The target is a putative peroxidase-related enzyme from Robiginitomaculaceae, possibly just one domain of it. Its binding site is mostly helical, with a mix of nonpolar and charged side chains and a short loop alongside.

Target sequence: MSRLPPVPPTEISEDAKPLFDFAENMMGFTPNDAQDMARNPEILSGVAAMCGAIYSPNGKVSPGLKRLIGFITSSASGCKYCQAHTAHGAHEQGVEDEKILKAWEYETSPLFTEAERSALRVAQGGAMSPSEVTDEQFADMRNYFSDDQIVEIVAVISMFGFLNRWNAIMDTTLEETPLNFVNKAGVVTR

The starting binder has 65 residues and three helices: MFENMSISQLKNYALDLYFSYGFPKDAEKQFEEIYKELKKKGVKFKKSPEEYIKEFKKFAKKFLQ

Here is the predicted structure of the unmutated complex.
Amino acid sequence: MSRLPPVPPTEISEDAKPLFDFAENMMGFTPNDAQDMARNPEILSGVAAMCGAIYSPNGKVSPGLKRLIGFITSSASGCKYCQAHTAHGAHEQGVEDEKILKAWEYETSPLFTEAERSALRVAQGGAMSPSEVTDEQFADMRNYFSDDQIVEIVAVISMFGFLNRWNAIMDTTLEETPLNFVNKAGVVTR
Amino acid sequence: MFENMSISQLKNYALDLYFSYGFPKDAEKQFEEIYKELKKKGVKFKKSPEEYIKEFKKFAKKFLQ
């Protein structure tokens, strides 16, 4: 159970209720971290807007790769909640379960391209504080991705910097849907 | 382009567009296209796409100013 209880349904503002109804309709559940954030609707709204922009259909980096970047970032920083959500999200974006399962082998597994490896390497190093991203790693990523794509990659890593920290501090309870996925697929969270 | 996507991919995009408050380029048009495609694939909605667009724009105005 999260260290902070979710906002009671009776305390959710009338303007916010349709948003939770839509999220439930699309996802089949409401994420527990969003329920904790809902105690401050301005914070929830800002985080949701950033996530929506980063994942929008206009993105030049594939949605599957963005989820894998989030998974590696969350694994490197040790957020089990975010690892499960990003692994499940990658599955929902059509990433094969074997590729998700082997994500920590991205440097050697033939399931990953050199372009993907360059981004995941930056995600792994960028999750650290201080950052462990080297000039050489960044230059290699520039061989495969445009400047606009690099902004998207770094935005995913940075978004999970916030979410990893939030969910580790709050000890957010993992919902059944992402939990059942990682258990069934054999995804080990760290 | 959306017609070749799975229900899960389309639902994820619908969610992302709804919570982005119309900010991304062409977000309202894309939401309408995704809604139509989800409806073809059997997903049920309680509101029209116009009603949902009004909702997410109203929320943005109230909280993001």

All structures and outcomes here are model predictions, not experimental results. Each design applies one or more swaps to the running best, initially this starting binder.

Binding to the target under F2Y/F31K/F63V is predicted to be severely impaired, and no reliable pose emerges. In the starting binder, F2 rests on target P57, F31 in helix 2 on target F22, and F63 in helix 3 on target P41. Trading aromatic rings for a charged lysine and a small valine plausibly undermines this packing.

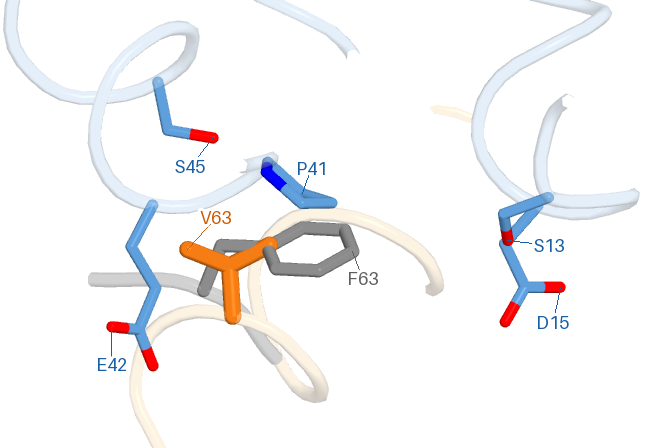
F63V near target D15, P41 and E42, with the old side chain gray, the new one orange and target residues blue. Each close-up shows one of several predicted models, with close polar atoms joined by dashes; the text goes by what most predictions agree on, which may be fewer bonds.

With F2Y/K62R, the binder is expected to bind about as tightly. Arginine retains the positive charge in helix 3 and the salt bridge to target D15. Binder Y2 loses steady contact with target P57 at little apparent cost, suggesting that the previous design suffers mainly from its other swaps.

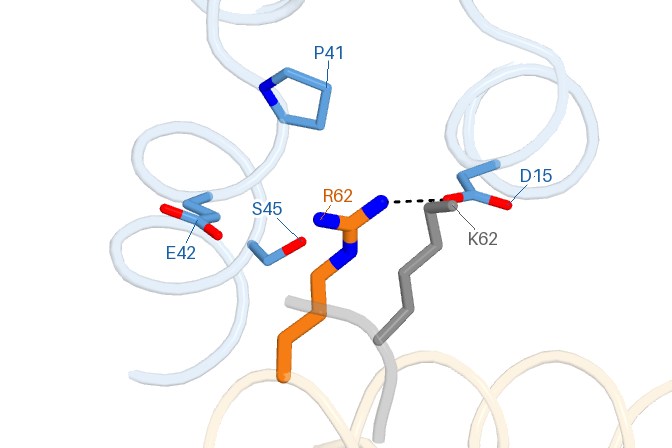
K62R near target D15, P41 and E42, with the old binder laid onto the new pose.

The S8P/D16S variant is predicted to engage the target more strongly than the running best does. Both swaps lie in helix 1. Proline keeps serine's contact with target E92. Binder D16 simply packed against target Y55, whereas the smaller, neutral S16 also meets target G52 and hydrogen-bonds to the Y55 backbone. Binder N12 switches its hydrogen bond from target E92 to R67. Neither swap can be credited alone, and both carry forward.

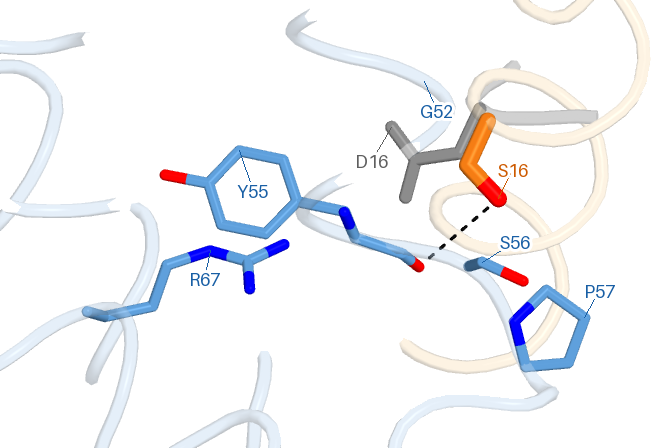
D16S beside target G52, Y55 and R67.

Checked in silico, F59Y looks like a wash. In helix 3, binder F59 touches target D15, P18 and L19, while tyrosine keeps only L19. That narrower footprint has little apparent cost, and the added hydroxyl finds no partner on the target.

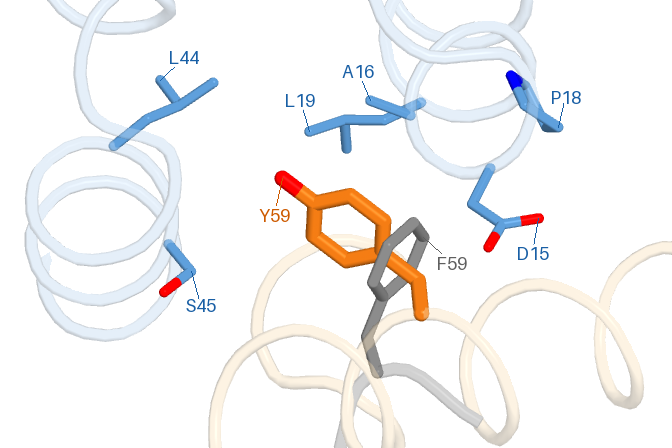
F59Y beside target D15, P18 and L19.

With L15I in place, predicted binding is about the same as for the running best. Binder L15 extends from helix 1 onto target F22, A23, M26 and M27. Isoleucine keeps the methionine contacts, so a differently branched hydrocarbon seems adequate for this greasy patch.

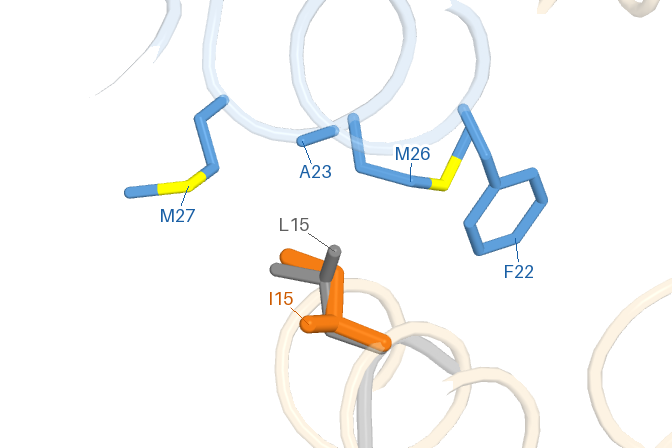
L15I against target F22, A23, M26 and M27.

Modelled binding under A14S/L15R/F31Y is badly impaired, leaving no trustworthy pose. Binder A14 only grazed target F22 and M26, while binder L15 and F31 packed directly on that patch. Every swap adds polarity there. Burying arginine's charge is a likely problem, though it is not tested separately.

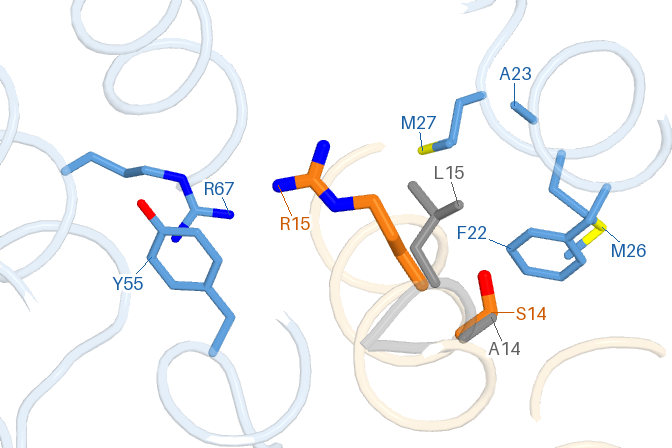
L15R and A14S near target F22, A23, M26 and M27.

With F19M, the binder is expected to bind more tightly. The phenylalanine in helix 1 lay against target L19, A23 and A48. Methionine keeps A48 and reaches C51 and G52 instead of the others. Its flexible, nonpolar chain probably follows this surface of small residues better than a rigid ring can. F19M joins the running best.

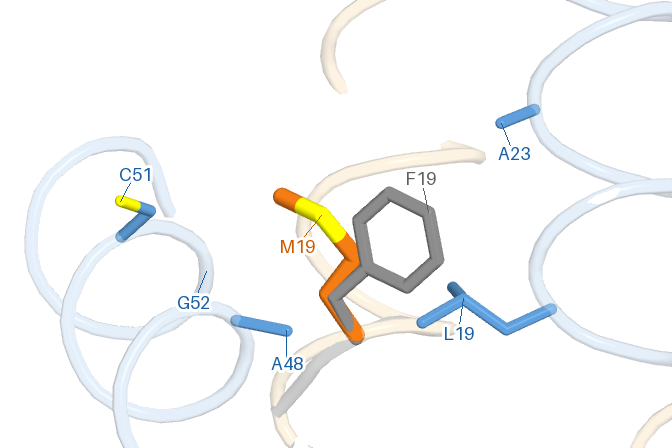
F19M among target L19, A23, A48, C51 and G52.

The P8Q/Y13M/P24N variant is predicted to engage the target less strongly than the running best does. Binder Q8 still meets target E92, and loop position 24 remains peripheral. In helix 1, however, Y13 spanned target S56, P57 and P63, while methionine reaches only P57. Aromatic rings pack well on prolines, so losing this one may contribute. Binder K25 also loses its backbone hydrogen bond to target N58.

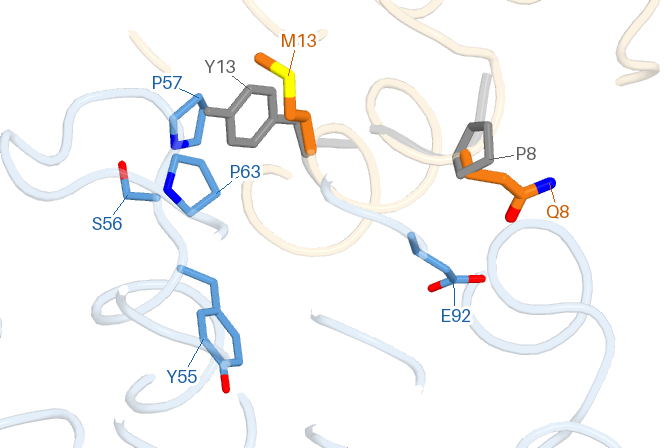
Y13M and P8Q near target S56, P57, P63 and E92.

Checked in silico, N12S/K46H/F63Y looks like an upgrade. Serine preserves the hydrogen bond from helix 1 to target R67 with a shorter side chain. Loop residue K46 had no steady partner, and histidine only brushes target N25. Binder Y63 retains target D15, P41 and E42, where a hydroxyl may suit the acidic surroundings, while binder L64 takes over the contact with target S45. The source of the gain is unresolved, and all three swaps carry forward.

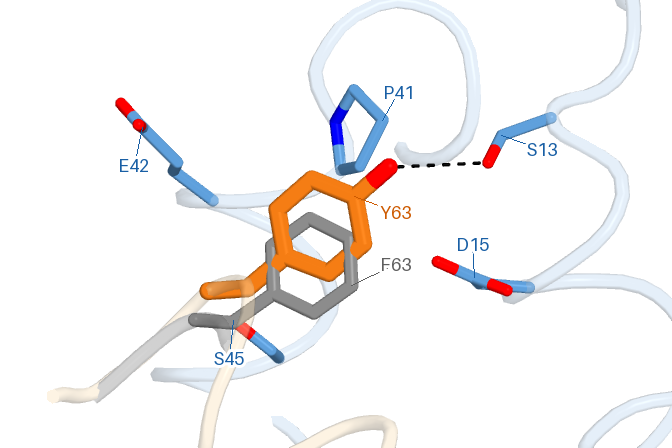
F63Y beside target D15, P41, E42 and S45.

With P24I/Y52D in place, predicted binding is far weaker than for the running best. Binder P24 scarcely reached target N58, and isoleucine now leans on target S56. In helix 3, aspartate still touches target F22, but offers it a carboxylate in place of an aromatic ring. Binder F45 also loses contact with F22.

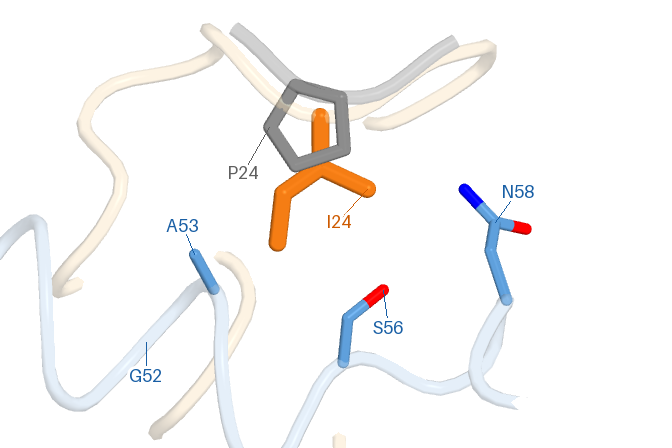
P24I near target A53, S56 and N58.

Predicted binding under P24I alone is preserved. Isoleucine settles against target A53, and binder F45 again leaves target F22, without evident penalty. This points to Y52D as the cause of the preceding loss, probably because a small, charged group is a poor partner for phenylalanine.

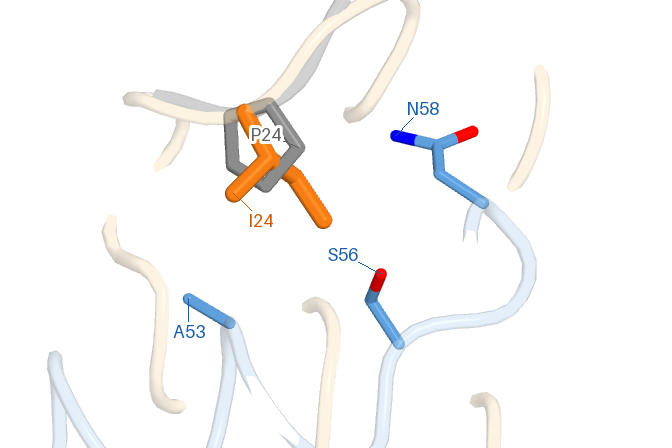
P24I near target A53, S56 and N58.

With Q30L/Y52D/E55I, the binder is expected to bind much less tightly. Binder Q30 in helix 2 packed on target P57 and hydrogen-bonded to N58. Leucine cannot make that bond and hardly reaches either residue. In helix 3, isoleucine keeps glutamate's contact with target P18. Since Y52D again puts a charge against target F22, the cost of the other swaps is unclear.

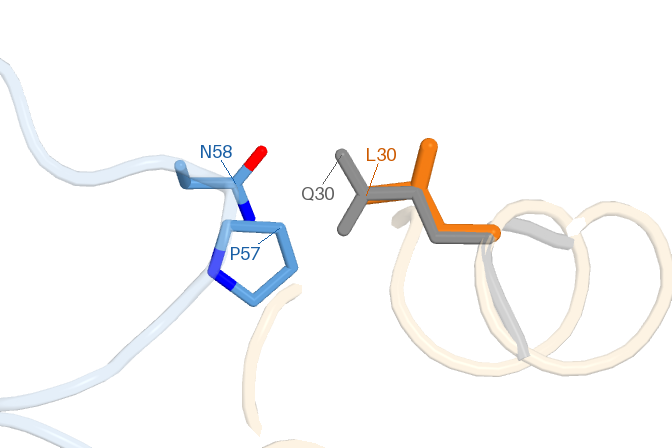
Q30L beside target P57 and N58.

The K25P variant is predicted to engage the target about as strongly as the running best does. Proline, which has no backbone NH, loses the hydrogen bond from this binder loop to target N58. The bond therefore appears dispensable.

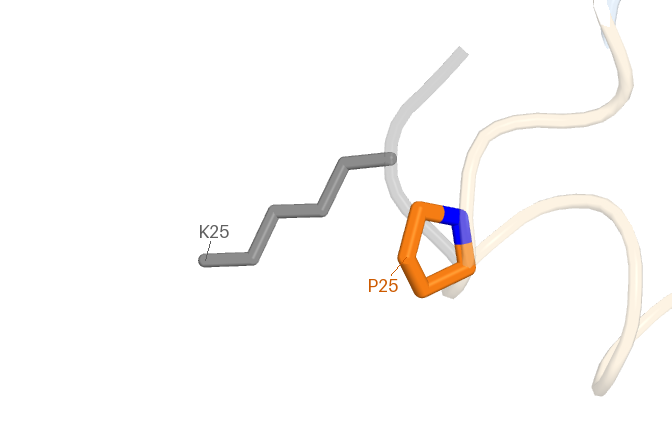
K25P, with the old binder laid onto the new pose and no target residue near enough to draw.

Checked in silico, S12N/Y13A/Y21F looks like a downgrade. Binder N12 keeps the bond to target R67 and adds contact with Q93. Alanine at 13 retains target P57 but gives up S56 and P63. Loop residue Y21 lay on target S45 and A49, whereas phenylalanine has no stable contact. Either tyrosine could account for the decline.

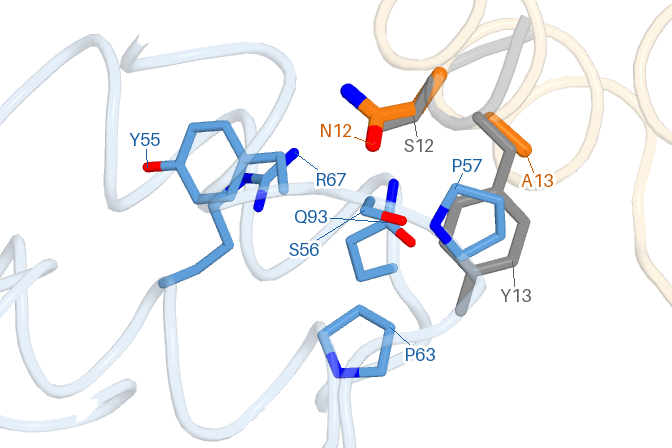
Y13A and S12N near target S56, P57, P63, R67 and Q93.

With Y13A/Y52D in place, modelled binding is far weaker than for the running best. Alanine again reaches only target P57, and aspartate again replaces the ring against target F22. Y52D accompanies large losses without Y13A too, so this design says little about position 13 itself.

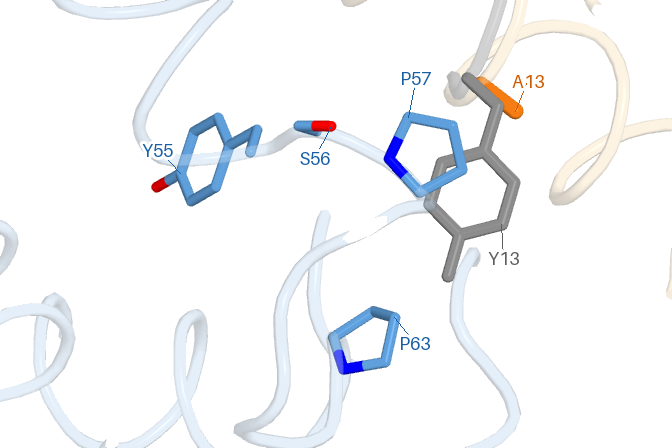
Y13A near target Y55, S56, P57 and P63.

Binding under F45K/E55D/K62Y is predicted to be heavily impaired, with no dependable pose. Binder loop residue F45 covered target F22 and M26, a poor setting for lysine. Binder E55, which touched target P18, is shortened, and tyrosine at 62 cannot form the salt bridge to target D15. Lost nonpolar packing and lost charge pairing may both matter.

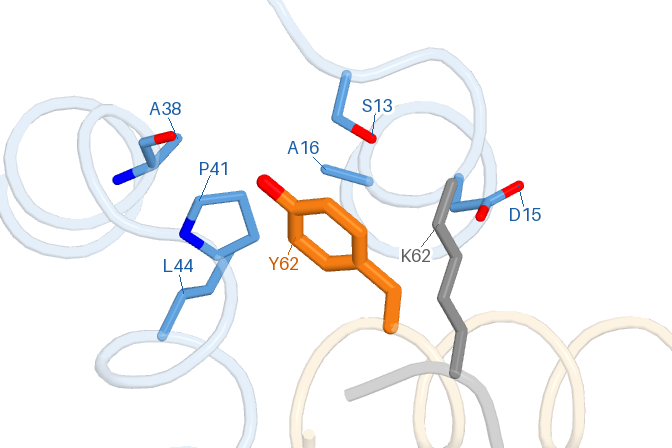
K62Y near target S13, D15 and P41, with the variant laid onto the earlier design's pose.

With S16V/L17V/Y63F, the binder is expected to bind far less tightly. Binder V16 still packs on target G52 and Y55 but lacks the hydroxyl to bond to the Y55 backbone. Binder V17 keeps target P57, and F63 keeps target D15, P41 and E42, while binder Y13 slips off target S56 and P63. The missing hydrogen bond may contribute, as may adjacent valines, which suit a helix poorly.

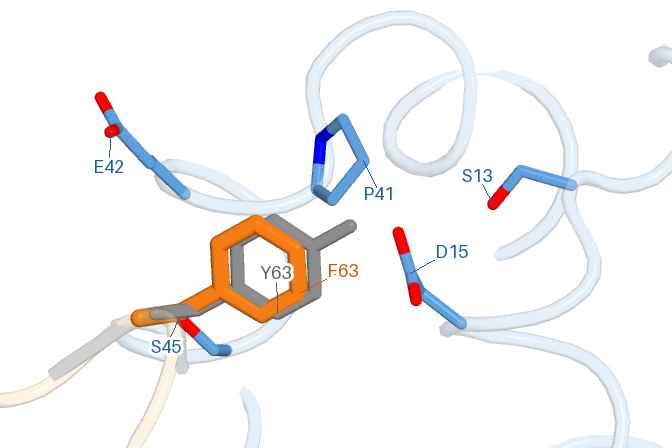
Y63F beside target D15, P41 and E42.

The overall best design carries S8P/N12S/D16S/F19M/K46H/F63Y. It has a confidently modelled interface and is predicted to bind far better than the starting binder.

Final sequence: MFENMSIPQLKSYALSLYMSYGFPKDAEKQFEEIYKELKKKGVKFHKSPEEYIKEFKKFAKKYLQ

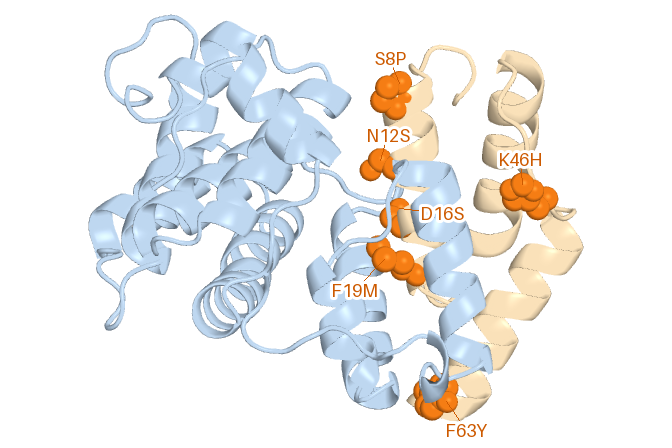
The final complex, with the target pale blue, the binder pale orange and side chains that differ from the start as orange spheres.

The predictions favor a binder that covers target F22, M26 and M27 with nonpolar side chains: leucine or isoleucine at binder position 15, supported by aromatic rings at 31, 45 and 52. Charges are best kept off this patch, most clearly aspartate at 52. At binder position 19, methionine is preferred to phenylalanine for reaching target A48, C51 and G52.

Other preferences rest on combined swaps and are less certain. They favor serine at binder position 16 for the target Y55 backbone, a small hydrogen-bonding residue at 12 for target R67, and tyrosines at 13 and 21 for target P57/P63 and S45/A49, respectively. Near target D15, P41 and E42, they favor lysine or arginine at binder position 62 and an aromatic ring at 63. Binder positions 2, 24, 25 and 59 tolerate the neutral changes described, so the priority is to keep the nonpolar core covered and avoid shrinking the rings or stripping the polar anchors around it.